# Fitting a minibinder to a DUF3368 protein

The surface this binder covers is a patchwork of loops and helices, with exposed hydrophobic side chains bordered by charged ones. It belongs to a DUF3368 domain-containing protein from Mucilaginibacter, and an 80-residue minibinder meets it with two helices.

Target sequence: MNNIVITEIQLAATFYRSGLLKYFNSDELAFHITDICYKHKILAINNDKLTAQKMVDAGLLKVVTLDESQMGEVDRLHHFYKPQFIVKTVTALVLAQQTGYKLLSQDDLLRETAAHDFKIRAINKGWLIEILVNEIRMMGETIDVDLVKQII

Starting binder sequence: SFLERMLEKTRENIAELIEFGEELIAAYDEVANSGDPDNRELLELLKEYIINQRELASYIEAFGELQVAVAAERAAEGLQ

Computed backbone of the complex, before any changes:
């Protein structure tokens, strides 16, 4: 089971469009995003918005609303880390910390902070590609890794 | 340097907050100009916009402070 917190829909959308996710159902893989992070890009009309909706409908992307206590921790950490991370990014840190889920980000500073200060397993796109490709190959499927890396 | 990394990170954060503010204005206008505007939705969008603009102002201030710090760092390096 792969549960992965993201800060923006674009990361999930690029994995979806790569064709890697068709081998997994919602019980085997799910991306998790806070409603604040989701809203940041979903208000704009673009291909990622449409892809994200398809992923939500399939259960591959789950939109999470943090409660009042969790948002209190977000505010505290946001103030502490300013100006490194905006509020939406801190909501993802709190979600990953409290769930124990992996955090996917292309931001080196965010991954370093998550790992060092929160003991979160923080990965980049390349590492997630390797995880998923390995699992697909264990299913007996053939995958063109070079094509996938080119798309992602 | 770390200060230069922080300056660039703050610039990226400012750009993102500006973009989201524009998205909130567009969403507000869409609701306000609909055939049946929902006042509760309009109020929520306004609250989100105010919160976003407060964060933006705070980060613009931080960016200015970082610019001064980076300039001082570069001047000190030029004296080596």
């Amino acid at each position: 089971m792969n549960n992965i917190v993201i800060t923006e829909i674009q990361l999930a959308a690029t994995f979806y469009r790569s064709g890697l996710l068709k081998y997994f159902n919602s019980d085997e893989l799910a991306f998790h995003i806070t409603d604040i992070c989701y809203k940041h890009k979903i208000l704009a009309i673009n291909n990622d918005k449409l892809t994200a909706q398809k992923m939500v409908d399939a259960g591959l992307l789950k939109v999470v609303t943090l409660d009042e206590s969790q948002m209190g921790e977000v505010d505290r950490l946001h103030h502490f880390y300013k100006p490194q991370f905006i509020v939406k990014t801190v909501t993802a840190l709190v979600l990953a910390q409290q769930t124990g889920y992996k955090l996917l980000s292309q931001d080196d500073l965010l991954r370093e902070t998550a790992a060092h200060d929160f003991k979160i397993r923080a990965i980049n796109k390349g590492w997630l590609i390797e995880i998923l490709v390995n699992e697909i190959r264990m299913m007996g499927e053939t995958i063109d890794v070079d094509l996938v890396k080119q798309i992602i | 340097s770390f200060l230069e990394r922080m300056l660039e990170k703050t610039r990226e954060n400012i750009a993102e907050l500006i973009e989201f503010g524009e998205e909130l204005i567009a969403a507000y206008d869409e609701v306000a100009n609909s055939g049946d505007p929902d006042n509760r939705e309009l109020l929520e969008l306004l609250k989100e916009y105010i919160i976003n603009q407060r964060e933006l102002a705070s980060y613009i201030e931080a960016f200015g402070e970082l610019q001064v710090a980076v300039a001082a760092e570069r001047a000190a390096e030029g004296l080596q």

Every structure and outcome here is a computed prediction, untested by experiment. All mutations are in the binder, and each variant is built on and compared with the best design so far.

## Glutamate 23 to tryptophan, glutamate 48 to aspartate

Glu23, on the first helix, rests against target Ala44. Glu48, on the second, forms a salt bridge with target Lys39. Do these mutations weaken or strengthen binding?

Prediction: Neither; it's steady.

Trp23 finds no lasting contact, while Asp48 keeps the charge and the salt bridge. The starting design stays.

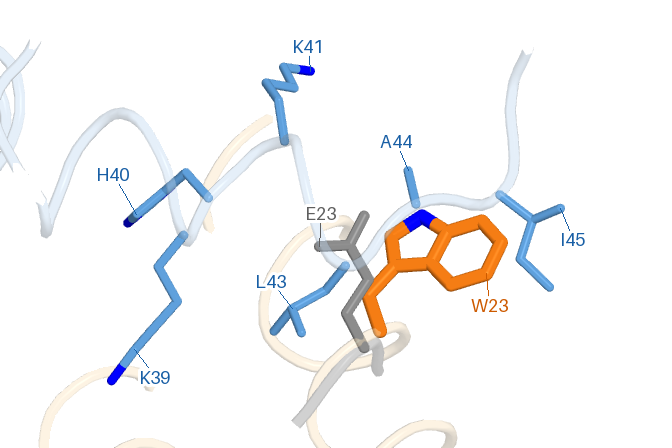
Glutamate 23 to tryptophan near target Leu43 and Ala44, with the old side chain gray, the new one orange and target residues blue. Throughout, dashed lines are the polar contacts of just the one model drawn; some don't hold up in repeat predictions, and the text doesn't count them.

## Asparagine 39 to glutamine, tyrosine 59 to methionine

On the second helix, Asn39 makes no steady target contact. Tyr59 hydrogen-bonds to target His78 and the Phe85 backbone, and lies against Lys82, Pro83, Phe85 and Ile86. Would you call this variant a stronger or weaker binder?

Prediction: Stronger.

Gln39 stays clear of the target, and Met59 keeps only Pro83 and Ile86. Binder Phe20 and Glu23 now engage target Ile42, though Glu48 loses its salt bridge. That rearrangement may help, but neither mutation can be credited alone. Both carry forward.

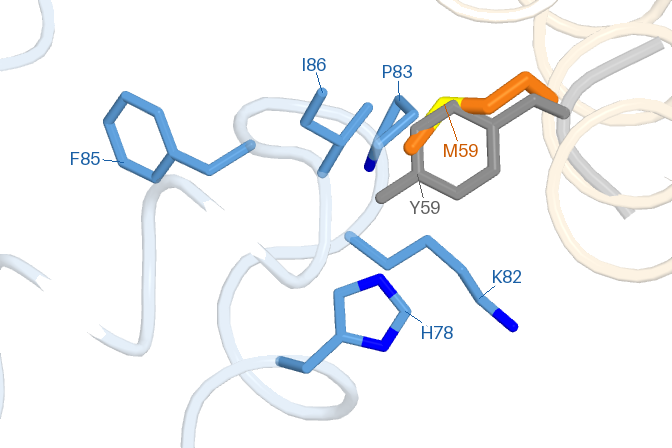
Tyrosine 59 to methionine beside target His78, Pro83 and Ile86.

## Lysine 9 to alanine, glutamate 55 to leucine

Lys9, on the first helix, pairs with target Asp107 and touches Gln84 and Leu109. Glu55, on the second, hydrogen-bonds to target His78 and the Val87 backbone while touching Ile86 and Val87. What happens to affinity?

Prediction: Affinity falls sharply.

No reliable placement emerges for the binder. Neither new side chain can form salt bridges or hydrogen bonds, so either could be responsible.

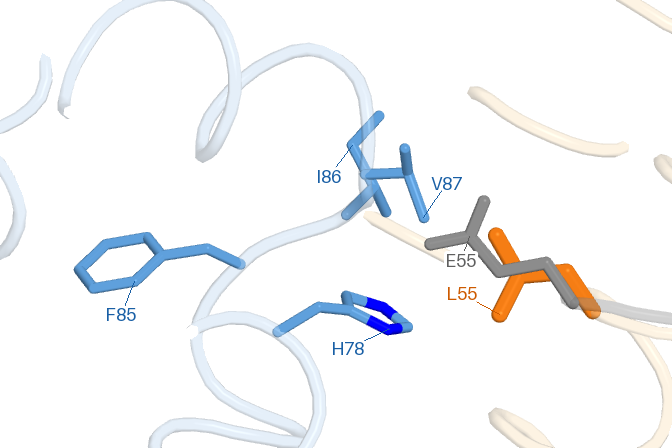
Glutamate 55 to leucine, overlaid on the earlier pose near target His78 and Val87.

## Leucine 17 to glutamine, glutamate 23 to glutamine, glutamate 55 to tyrosine

Leu17, on the first helix, sits against target Ile86. Glu23 now pairs with target Lys41 and bonds to the Ile42 and Leu43 backbones, while Glu55 holds His78 and Val87. Does this trio weaken or strengthen binding?

Prediction: Weakens, by a lot.

The binding pose becomes uncertain. A hydrophobic contact turns polar, a charge disappears and a bulky ring arrives; any of these might hurt.

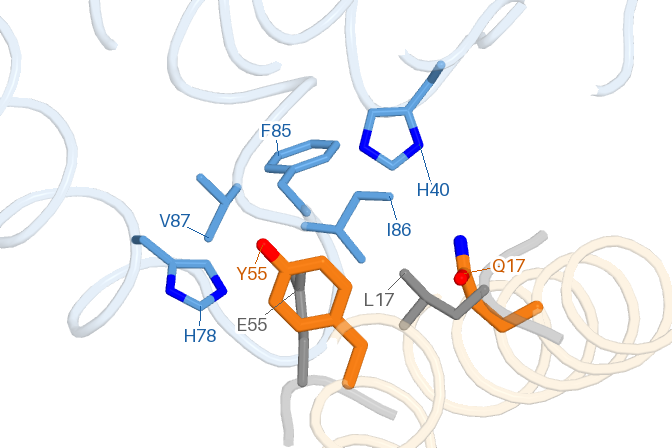
Glutamate 55 to tyrosine and leucine 17 to glutamine around target His78, Ile86 and Val87.

## Glutamate 16 to aspartate, glutamate 23 to aspartate

Glu16, on the first helix, touches target His40 and Ile86 and pairs with Lys88. Glu23 holds the target loop from Lys41 to Leu43. Is the result a stronger or weaker binder?

Prediction: Neither; comparable to before.

Asp16 keeps Ile86 and Lys88, while Asp23 touches only Leu43. Binder Phe20 and Leu24 shift onto Leu43, and Glu48 regains its salt bridge, perhaps compensating. Neither mutation is kept.

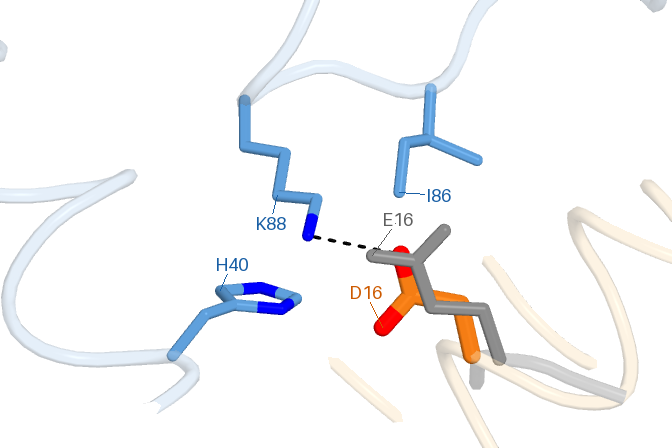
Glutamate 16 to aspartate beside target His40, Ile86 and Lys88.

## Arginine 5 to asparagine, methionine 6 to serine

Early in the first helix, Arg5 pairs with target Glu112, and Met6 covers target Pro83 and Gln84. How does affinity respond?

Prediction: Affinity drops steeply.

The binder has no convincing pose. Losing a charge pair and hydrophobic cover together plausibly loosens this end of the helix.

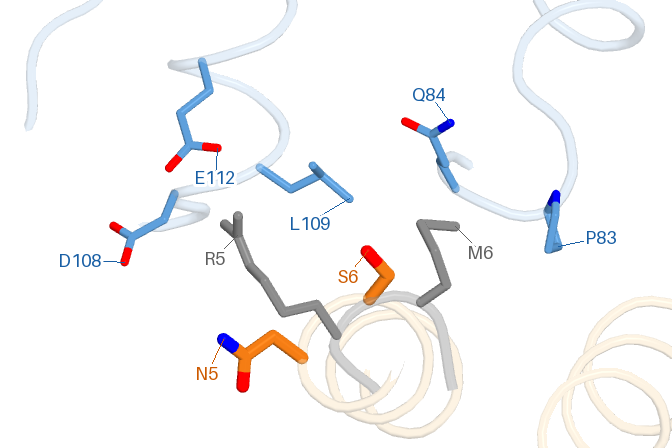
Methionine 6 to serine and arginine 5 to asparagine, overlaid on the earlier pose near target Pro83, Gln84 and Glu112.

## Alanine 26 to lysine, glutamate 55 to lysine

Ala26, on the first helix, has no steady target partner, while Glu55 bonds to target His78 and Val87. Do two lysines weaken or strengthen binding?

Prediction: They weaken it greatly.

The binder's position is unresolved. Lys55 is the likelier cause, since lysine cannot accept a hydrogen bond from the target backbone as glutamate can.

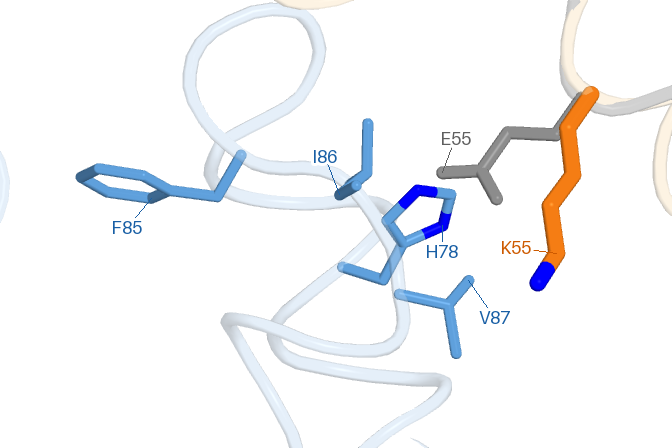
Glutamate 55 to lysine, overlaid on the earlier pose near target His78 and Val87.

## Methionine 6 to lysine, glutamate 55 to phenylalanine

Met6 lies on target Pro83 and Gln84, and Glu55 bridges target His78 and Val87. Would this be a stronger or weaker binder?

Prediction: Much weaker.

No trustworthy pose appears. A charge beside Pro83 may fit poorly, and phenylalanine offers Val87 no hydrogen bond.

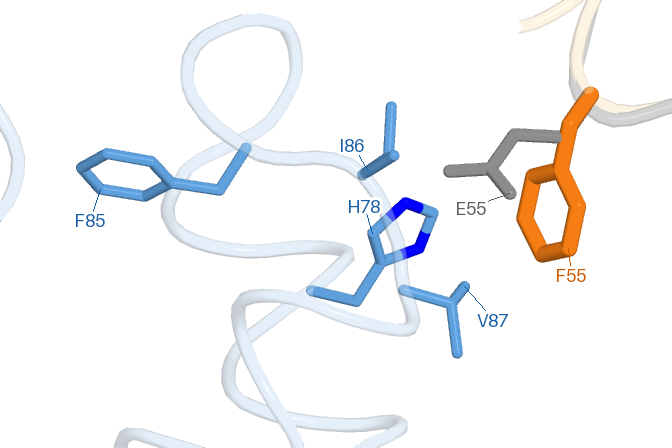
Glutamate 55 to phenylalanine, overlaid on the earlier pose near target His78, Ile86 and Val87.

## Phenylalanine 20 to leucine, glutamate 55 to isoleucine

Phe20, on the first helix, nestles against target Lys39, His40 and Ile42. Glu55 supplies its bonds to target His78 and Val87. What happens to affinity?

Prediction: Affinity falls a long way.

Again the placement is unreliable. Every replacement at 55 so far lacks glutamate's hydrogen-bonding geometry, a likely common cause, though each comes with other mutations.

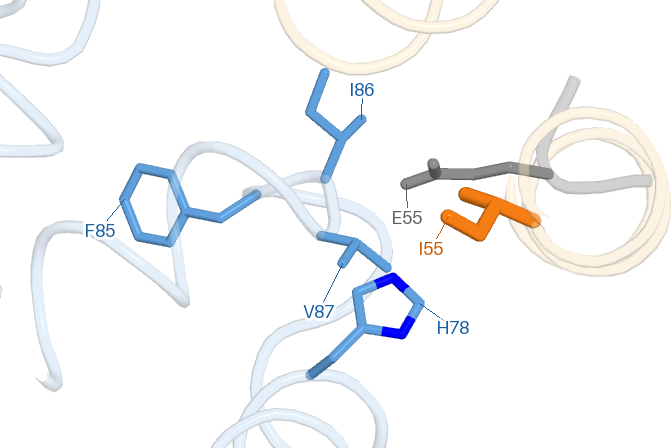
Glutamate 55 to isoleucine beside target His78, Ile86 and Val87.

## Asparagine 52 to lysine, methionine 59 to phenylalanine

Asn52, on the second helix, grazes target His40, and Met59 rests on target Pro83 and Ile86. Does this pair weaken or strengthen binding?

Prediction: Weakens.

Lys52 brushes Val87, and Phe59 adds contact with target His78, Lys82 and Phe85. Binder Glu16 gains a hydrogen bond to His40, while Phe20 loses target Lys39. These contacts don't readily explain the decline.

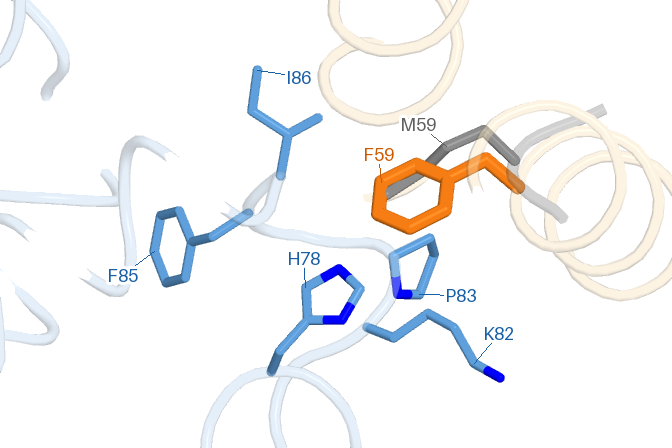
Methionine 59 to phenylalanine among target His78, Lys82, Pro83, Phe85 and Ile86.

## Asparagine 13 to glycine, methionine 59 to glutamine

Asn13, on the first helix, hydrogen-bonds to the target backbone at Pro83 and Gln84 and touches Ile86. Met59 covers Pro83 and Ile86. Stronger binder or weaker?

Prediction: Far weaker.

No dependable pose remains. Glycine removes the side-chain bonds and tends to destabilize helices, while glutamine probably suits the hydrophobic patch less well.

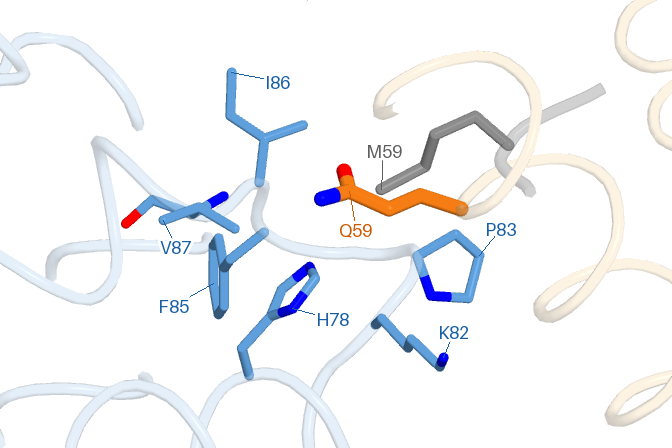
Methionine 59 to glutamine beside target Pro83 and Ile86.

## Phenylalanine 2 to asparagine, leucine 17 to phenylalanine

Phe2, at the start of the first helix, skims target Gln84, and Leu17 presses on target Ile86. Where does affinity go?

Prediction: Affinity falls sharply.

Asn2 grazes Leu109 and Phe17 still meets Ile86, but binder Met6, Lys9 and Glu16 lose packing against Pro83, Leu109 and Ile86, respectively. The larger ring may nudge the helix out of place.

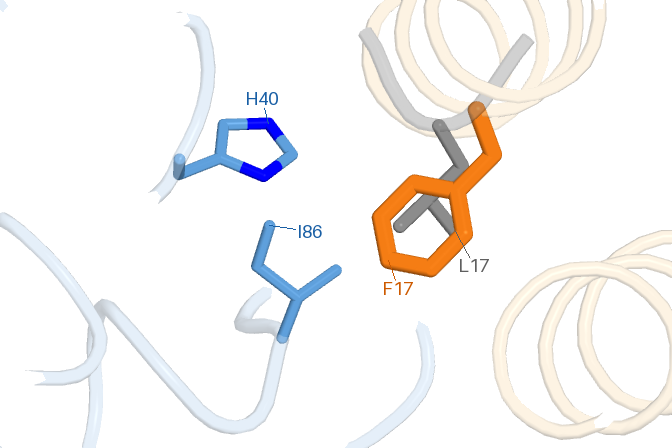
Leucine 17 to phenylalanine beside target His40 and Ile86.

## Phenylalanine 2 to methionine, leucine 24 to valine

Phe2 only brushes target Gln84, while Leu24, farther along the same helix, leans on target Ile42. Do these mutations weaken or strengthen binding?

Prediction: Neither; it stays about level.

Met2 settles on Leu109, but Val24 hardly reaches Ile42, and binder Met6 and Phe20 lose some packing. Gains and losses may cancel, and neither mutation is kept.

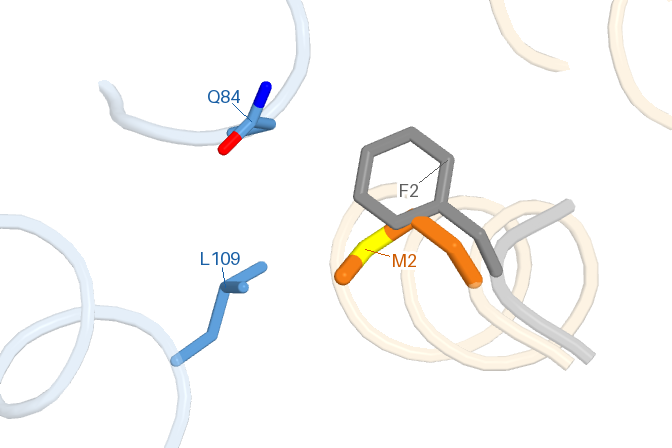
Phenylalanine 2 to methionine near target Gln84 and Leu109.

## Methionine 6 to valine, glutamate 48 to aspartate

Met6 covers target Pro83 and Gln84, and Glu48 currently has no steady target contact. Would you expect a stronger or weaker binder?

Prediction: Stronger.

Val6 keeps both contacts, and Asp48 remains unengaged. A compact hydrophobic side chain may fit more neatly, although the unchanged contacts don't establish why. Both mutations carry forward.

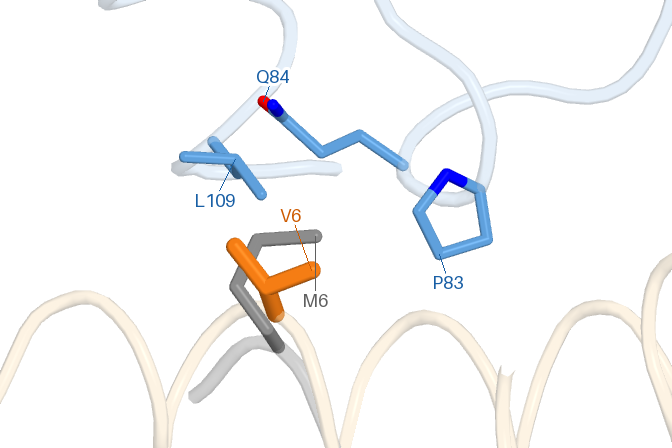
Methionine 6 to valine beside target Pro83 and Gln84.

## Leucine 46 to valine, glutamate 55 to glutamine, methionine 59 to tyrosine

On the second helix, Leu46 makes no lasting target contact, Glu55 bonds to target His78 and Val87, and Met59 touches Pro83 and Ile86. What happens to affinity?

Prediction: Affinity rises.

Val46 stays off the target. Gln55 gives up His78 but keeps the Val87 backbone bond and its packing. Tyr59 bonds to His78 and the Phe85 backbone and packs more broadly. Tyrosine was earlier replaced to apparent advantage, so its value may depend on its neighbors, perhaps on Gln55 leaving His78 free. All three carry forward, with no separate credit.

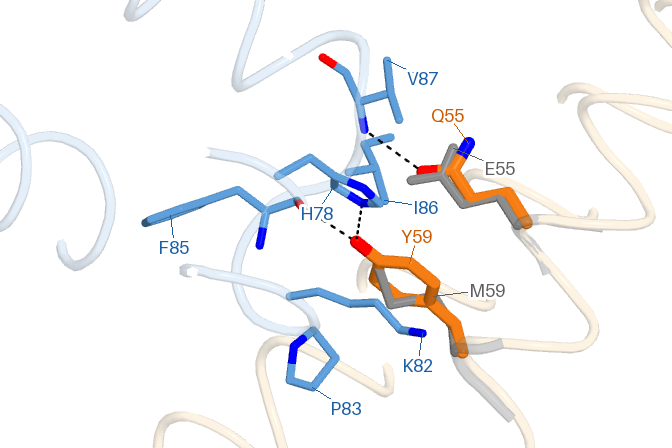
Methionine 59 to tyrosine and glutamate 55 to glutamine around target His78, Phe85, Ile86 and Val87.

## Phenylalanine 2 to proline, leucine 17 to glutamine

Phe2 lightly touches target Gln84 and Leu109, and Leu17 sits against target Ile86. Does this pair weaken or strengthen binding?

Prediction: Weakens considerably.

The binder shifts. Pro2 loses contact, Gln17 only grazes His40 and Ile86, and binder Val6 and Glu16 lose packing. Ile86 probably needs a hydrophobic partner of about leucine's size.

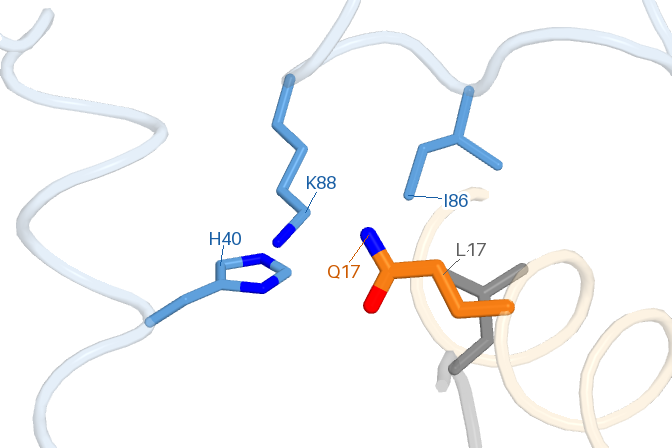
Leucine 17 to glutamine near target His40, Ile86 and Lys88.

## What this target wants

The best design overall carries Val6, Gln39, Val46, Asp48 and Gln55, with the original Tyr59 restored. It has a confidently modelled interface and is predicted to bind far better than the start.

Final binder sequence: SFLERVLEKTRENIAELIEFGEELIAAYDEVANSGDPDQRELLELVKDYIINQRQLASYIEAFGELQVAVAAERAAEGLQ

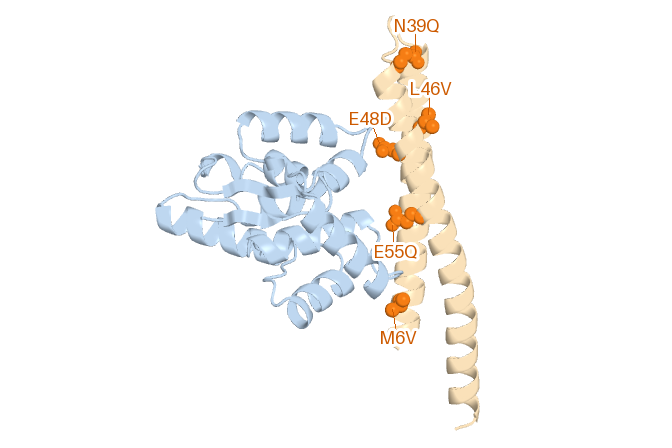
The final complex, with the target pale blue, the binder pale orange and side chains that differ from the start as orange spheres.

The predictions favor a binder that surrounds the target loop from Lys82 to Ile86. That means hydrophobic cover from Val6 and Leu17, backbone hydrogen bonds from Asn13, and tyrosine or methionine at 59, depending on context. At 55, they favor glutamine or glutamate, which both reach the target's Val87 backbone.

Around this core, binder Phe20 and Leu24 cover target Ile42. Binder Arg5 and Lys9 pair with target Glu112 and Asp107, binder Glu16 with Lys88, and binder Glu19 and Glu23 with Lys41. Positions 23 and 48 appear forgiving.

Since mutations always come in groups, the cautions are inferences. The predictions argue against hydrophobic, aromatic or positive residues at 55, polar ones at 6, glycine at 13, and polar or bulkier ones at 17.